Designing a minibinder for an ArnR1-like winged helix-turn-helix protein

This site posed a problem of mixed chemistry: hydrophobic side chains lay close to arginine and lysine, so a binder had to cover greasy surface while accommodating positive charge. The target was an ArnR1-like winged helix-turn-helix domain-containing protein from a Candidatus Verstraetearchaeota archaeon. All structures and binding effects here were computed predictions, and none was measured.

Target sequence: MLEVRNKHRGDSQKMSEEKLSETELAILDALRKGMTSRGDISKHVMKIVAKSRQYGGSAALRGFAIVFGDSLESLVKKGILEKKGGIFGEKYSLTDKGKEIVARYEEELNKLKAD

Starting binder, 94 residues: DDEEIEFFEEEYDEEDAKSFEEFLKSLDSENFEGLLEFAELVQKVRVRKLEEHGNVSEEFVERLDRFLDVVLYFYINGEKEKALRLFKALEKLQ

Predicted complex (target, then binder):
């Protein structure tokens, strides 16, 4: 395992494949569909996660709030998303790195169903 | 404060809570974002309380989680002042 990672450039790209959570993928799906605000993105992501996990009650909402916030920040720190402040609030967009990741994960992203 | 907590728990209606997911799906993005900000704060307090308590019984966790359900229930139903009062009472709970 370790030797394969080192020999096949087991850097952040390999880690991204193994560490992209359902929530992170759902965020990317929102962005590739043109959503830019935290509100639009979070509502889209909630629909995906709630459907796959049959969310219910306040415990699920509380857990989602933490996981969503952490996932969004993680994607910004990894350079996959960029955050811009404006007069009307923060907006998010895919970086060039983010667009490459979205293209690579297209099949997984297409399996997500927010309705 | 324990007495205030018990009073608000009596007003909590579990059957209304069953429509929770449908209500969340109906919220516009701005209101949904506001609700998530409050839910995040509530969850951080839950984590802190469990860490401070040390030896956590299942009964304590169940009571804490029911209390948090009541807080979010009142917040969602437009009784935000009541929800915030209950939330502040939680910080005193041992």

In the starting model, binder helix 3 laid F32, L35, L36 and A39 across a target patch including M46, L61, F64 and A65. Helix 4 sat beside target S58 and R62. Each variant was built on the current lead and compared with it.

The R46D form of the binder was predicted to grip the target less tightly. Binder R46, in helix 3, sat near target R62, so an acid looked like a cure for charge repulsion. Yet the variant could not be placed reliably on the target, and the contacts did not explain why.

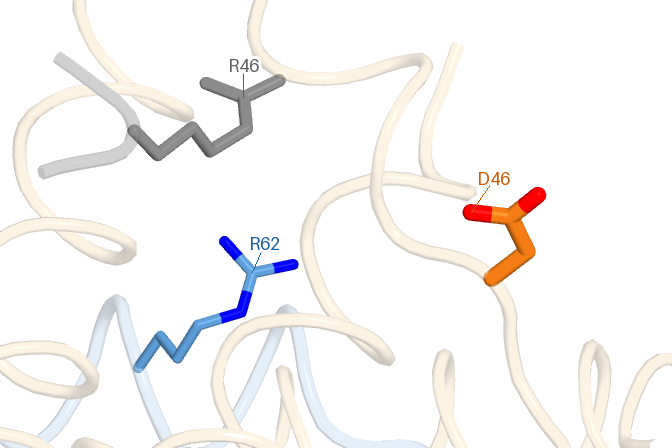
R46D laid onto the earlier design's pose near target R62, with the old side chain gray, the new one orange and target residues blue. These views use one predicted model apiece and draw its polar contacts as dashes; the text counts only contacts that most of the models share.

Looking at Q43E, the predicted binding verdict was favorable. This helix 3 glutamine had hydrogen-bonded to target R62 and rested against R62 and I66. Glutamate kept that packing and formed a salt bridge with R62, probably benefiting from added charge at the same reach. Binder L68 lost its packing against R62. The variant became the current lead.

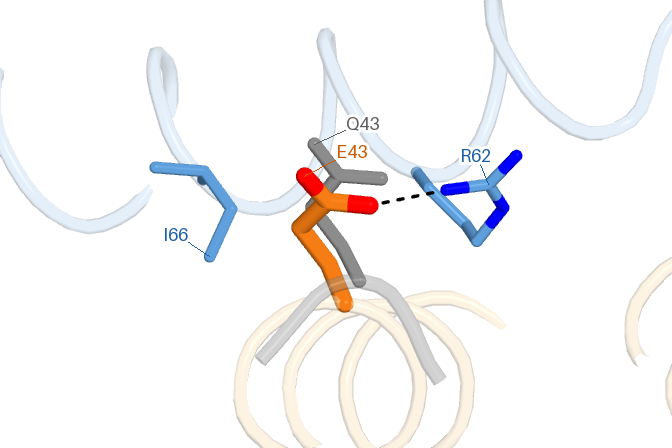
Q43E with target R62 and I66.

With E43D, predicted binding went down. Aspartate still touched target R62 and I66 but lost the salt bridge, suggesting that an acid one carbon shorter could not position its charge properly. Binder V42 also left R62, while D69 gained a backbone hydrogen bond with target S58.

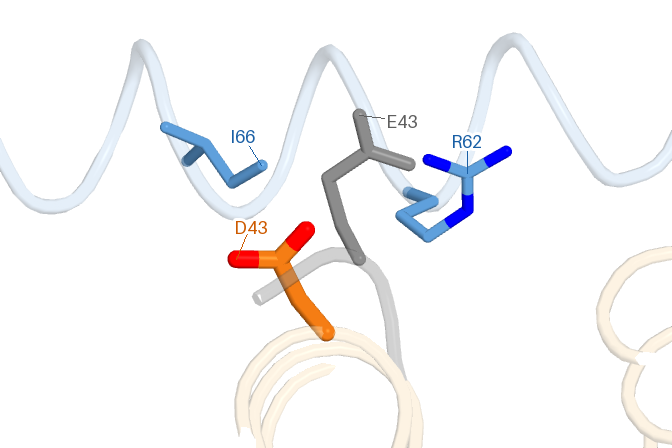
E43D with target R62 and I66.

On this prediction, E40N would make binding weaker. Binder E40, in helix 3, had leaned on target I66, whereas the shorter, neutral asparagine only grazed A65 and I66. Lost reach, lost charge or both could have been responsible.

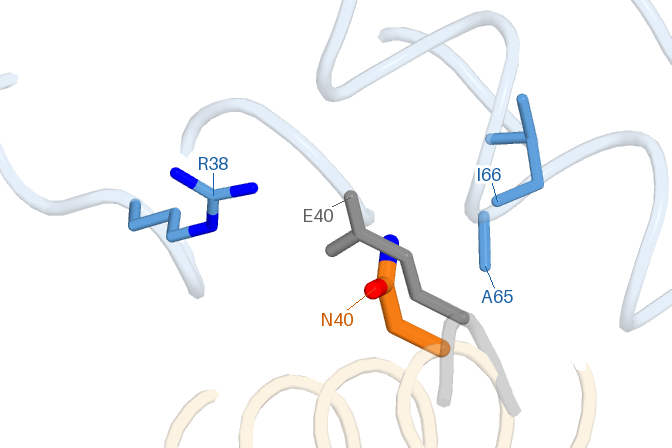
E40N with target R38, A65 and I66.

The computed verdict for K18E was steady binding. Neither side chain at this helix 2 position kept up a contact with the target, which probably explained why reversing the charge mattered so little. The edit was not kept.

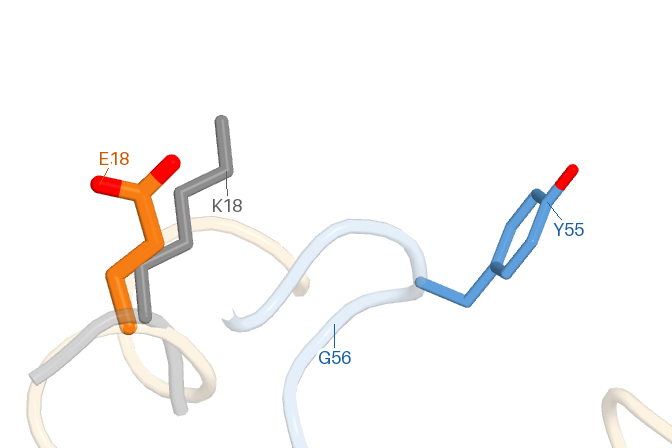
K18E with target Y55 and G56.

When E43L was introduced into the current lead, predicted binding declined sharply. No trustworthy bound arrangement emerged. Leucine might have suited target I66, but it could offer R62 neither a salt bridge nor a hydrogen bond, and its branched shape may have fitted poorly.

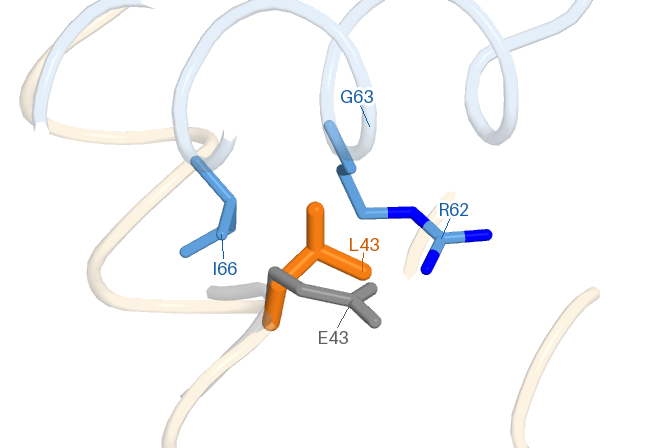
E43L laid onto the earlier design's pose, with target R62, G63 and I66.

The E33P form was predicted to grip far less tightly. Binder E33 had lain against target R38 and G39 and hydrogen-bonded to the G39 backbone. With proline, the binder's placement became uncertain. Proline lacks both the carboxylate and a backbone NH, so it may have removed that bond and distorted helix 3.

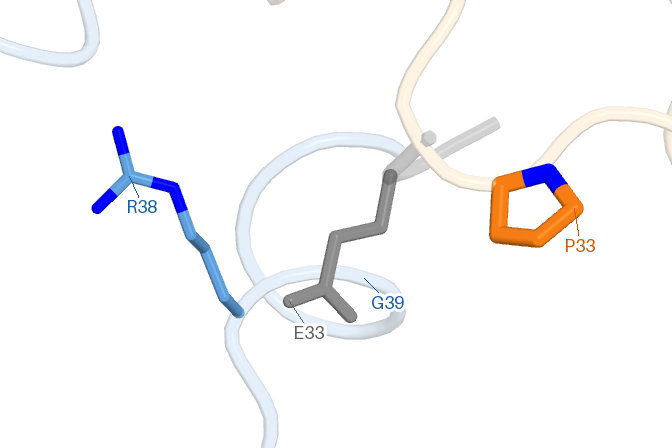
E33P laid onto the earlier design's pose, with target R38 and G39.

Looking at R46D again, now alongside E43, the predicted verdict was strongly unfavorable. Once more there was no dependable model of the complex. Binder R46 may have supported the fold or balanced nearby binder acids, despite its closeness to target R62, but that remained a guess.

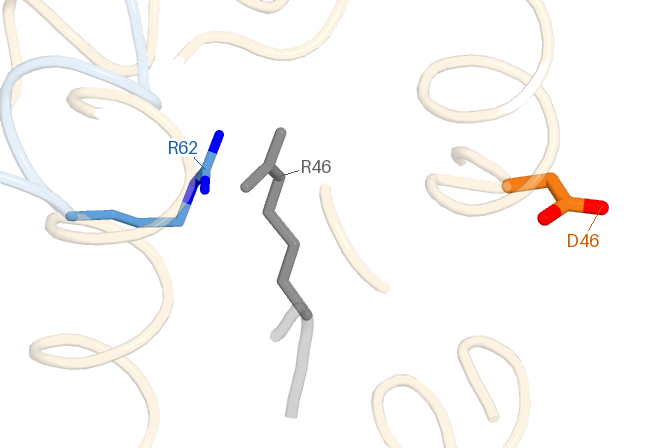
R46D laid onto the earlier design's pose, with target R62.

With S19K+E43A, predicted binding dropped. Position 19, in helix 2, had no lasting target contact before or after. A43 still touched target R62 and I66 but could not form the salt bridge, although binder D69 gained one with R62. E43A was the likelier cause, but the edits were not tested separately.

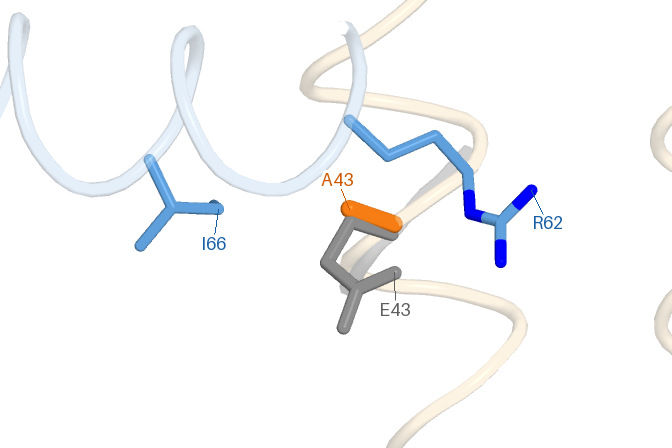
E43A with target R62 and I66.

On this prediction, V42A would leave binding about the same. Both side chains touched target R62 from helix 3, and binder L68 regained its contact with that arginine. Valine's extra bulk seemed dispensable, though the edit was not carried forward.

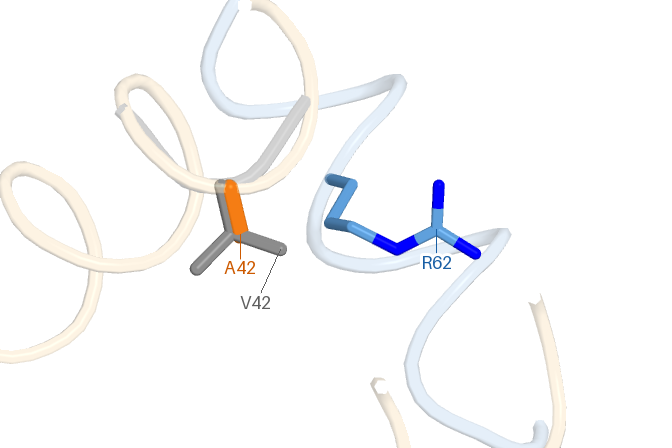
V42A with target R62.

The computed verdict for L68A was improved binding. This helix 4 leucine had only brushed target S58 and R62, while alanine settled against R62. Binder D69 gained a salt bridge with R62, and L72 reached target L61. The smaller side chain plausibly let helix 4 sit closer. This variant became the current lead.

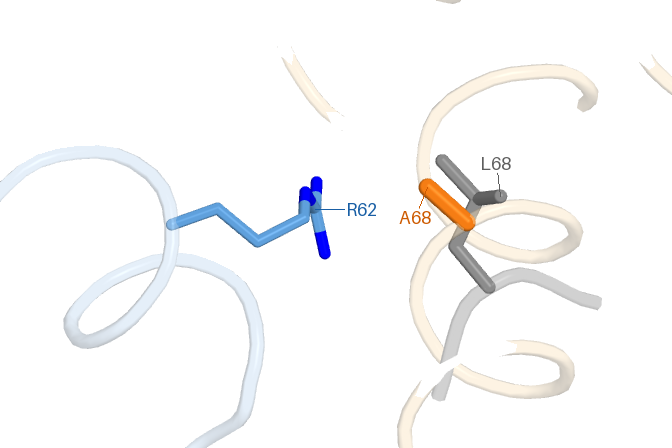
L68A with target R62.

When A68F was introduced, predicted binding declined. Phenylalanine lost alanine's contact with target R62 and found no stable replacement, and binder L72 withdrew from target L61. Together with the leucine result, this suggested that position 68 had little room for bulk.

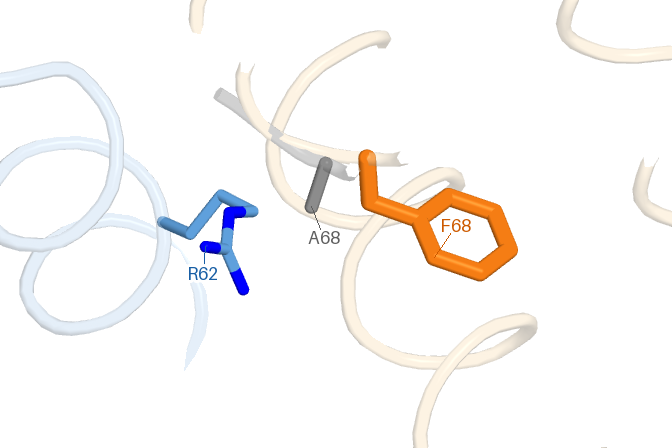
A68F with target R62.

The E21D+E37K form was predicted to grip more tightly. Position 21, in helix 2, rested on target Y55 before and after. In helix 3, K37 skimmed target R38, where E37 had made no regular contact, and elsewhere binder L72 lost target L61. These changes did not explain the gain, and neither edit could be credited alone. Both passed into the current lead.

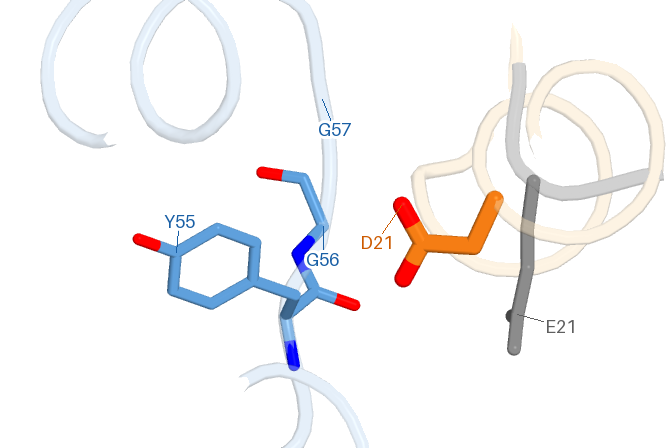
E21D with target Y55, G56 and G57.

Looking at E33D, the predicted verdict was neutral. Aspartate stayed against target R38 and G39, trading the G39 backbone hydrogen bond for a salt bridge with R38 and an approach to negatively charged target E90. Binder K37 gained packing against R38 and a salt bridge with E90, and D65 gained a backbone hydrogen bond with target R62. Gains and costs may have canceled, and E33 stayed.

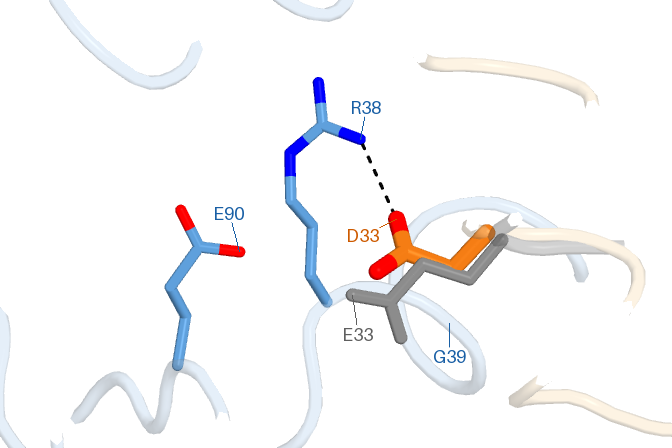
E33D with target R38, G39 and E90.

With D28Q+L35K, predicted binding fell steeply, and the binder could not be positioned with confidence. Its loop residue D28 had only lightly touched target K43, while L35, in helix 3, had lain against target L61. Putting a charge into that hydrophobic contact seemed the likelier problem, but a contribution from D28Q could not be excluded.

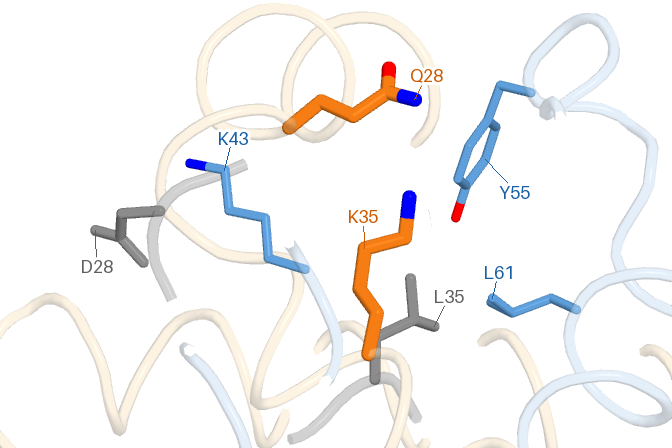
D28Q+L35K with target K43, Y55 and L61.

On this prediction, K44R+K88E would make little difference to binding. In helix 3, R44 kept lysine's contact with target I66 and added a salt bridge with target D70. Position 88, in helix 5, stayed out of regular contact. The new bridge brought no evident net benefit, perhaps because water competed for it, and neither edit was kept.

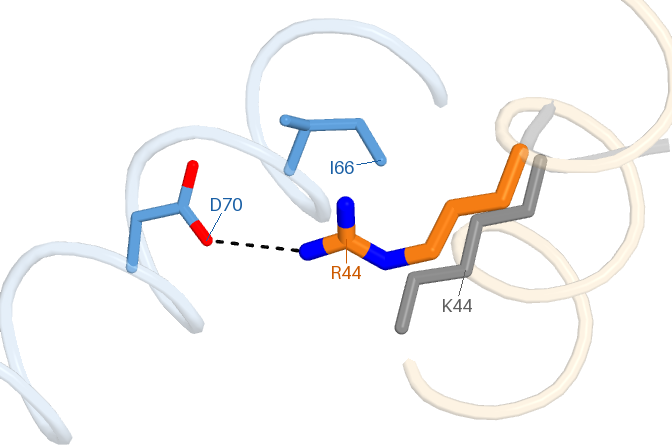
K44R with target I66 and D70.

The computed verdict for E43Q was worsened binding. Glutamine kept the packing against target R62 and I66, but a hydrogen bond replaced the R62 salt bridge. Binder D65 also lost its bridge to R62, while V42 regained contact there. This reversal supported the idea that charge at position 43 mattered beyond shape alone.

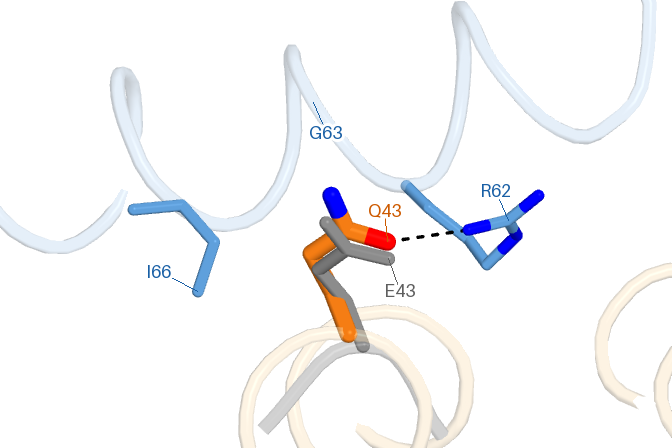
E43Q with target R62, G63 and I66.

The best design overall carried E21D+E37K+Q43E+L68A. It was predicted to bind far better than the starting binder, with a confidently modeled interface.

Final sequence: DDEEIEFFEEEYDEEDAKSFDEFLKSLDSENFEGLLKFAELVEKVRVRKLEEHGNVSEEFVERLDRFADVVLYFYINGEKEKALRLFKALEKLQ

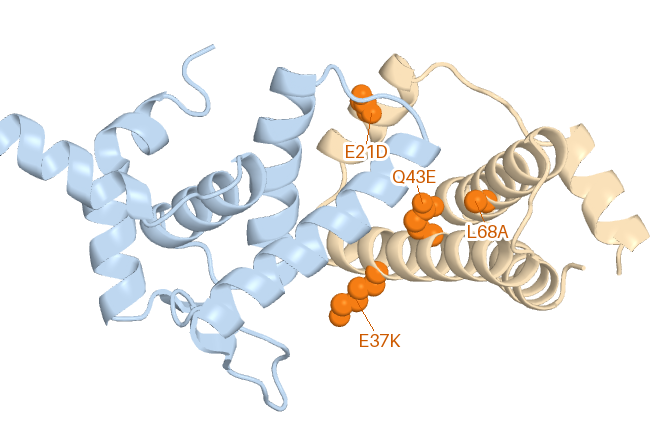
The final complex, with the target pale blue, the binder pale orange and side chains that differ from the start as orange spheres.

For this target, the predictions favored surrounding R62 with well-placed binder acids: E43, D65 and D69 all formed salt bridges with it. Position 43 did best with glutamate's combination of length and charge, and position 68 with a small side chain. Binder F20, L24, F32, L35, L36 and A39 supplied hydrophobic cover over the patch around target M46 and L61, although no single edit tested them. Toward target R38, the models favored an acid of either length at binder 33 and the retention of E40, which bridged to R38 in the final complex. D21 and K37 were supported only as a pair.

The predictions argued against proline at binder 33, bulk at 68, shorter or uncharged replacements for E43, and probably charge at 35. They also favored keeping binder R46 over aspartate, despite the apparent repulsion from target R62.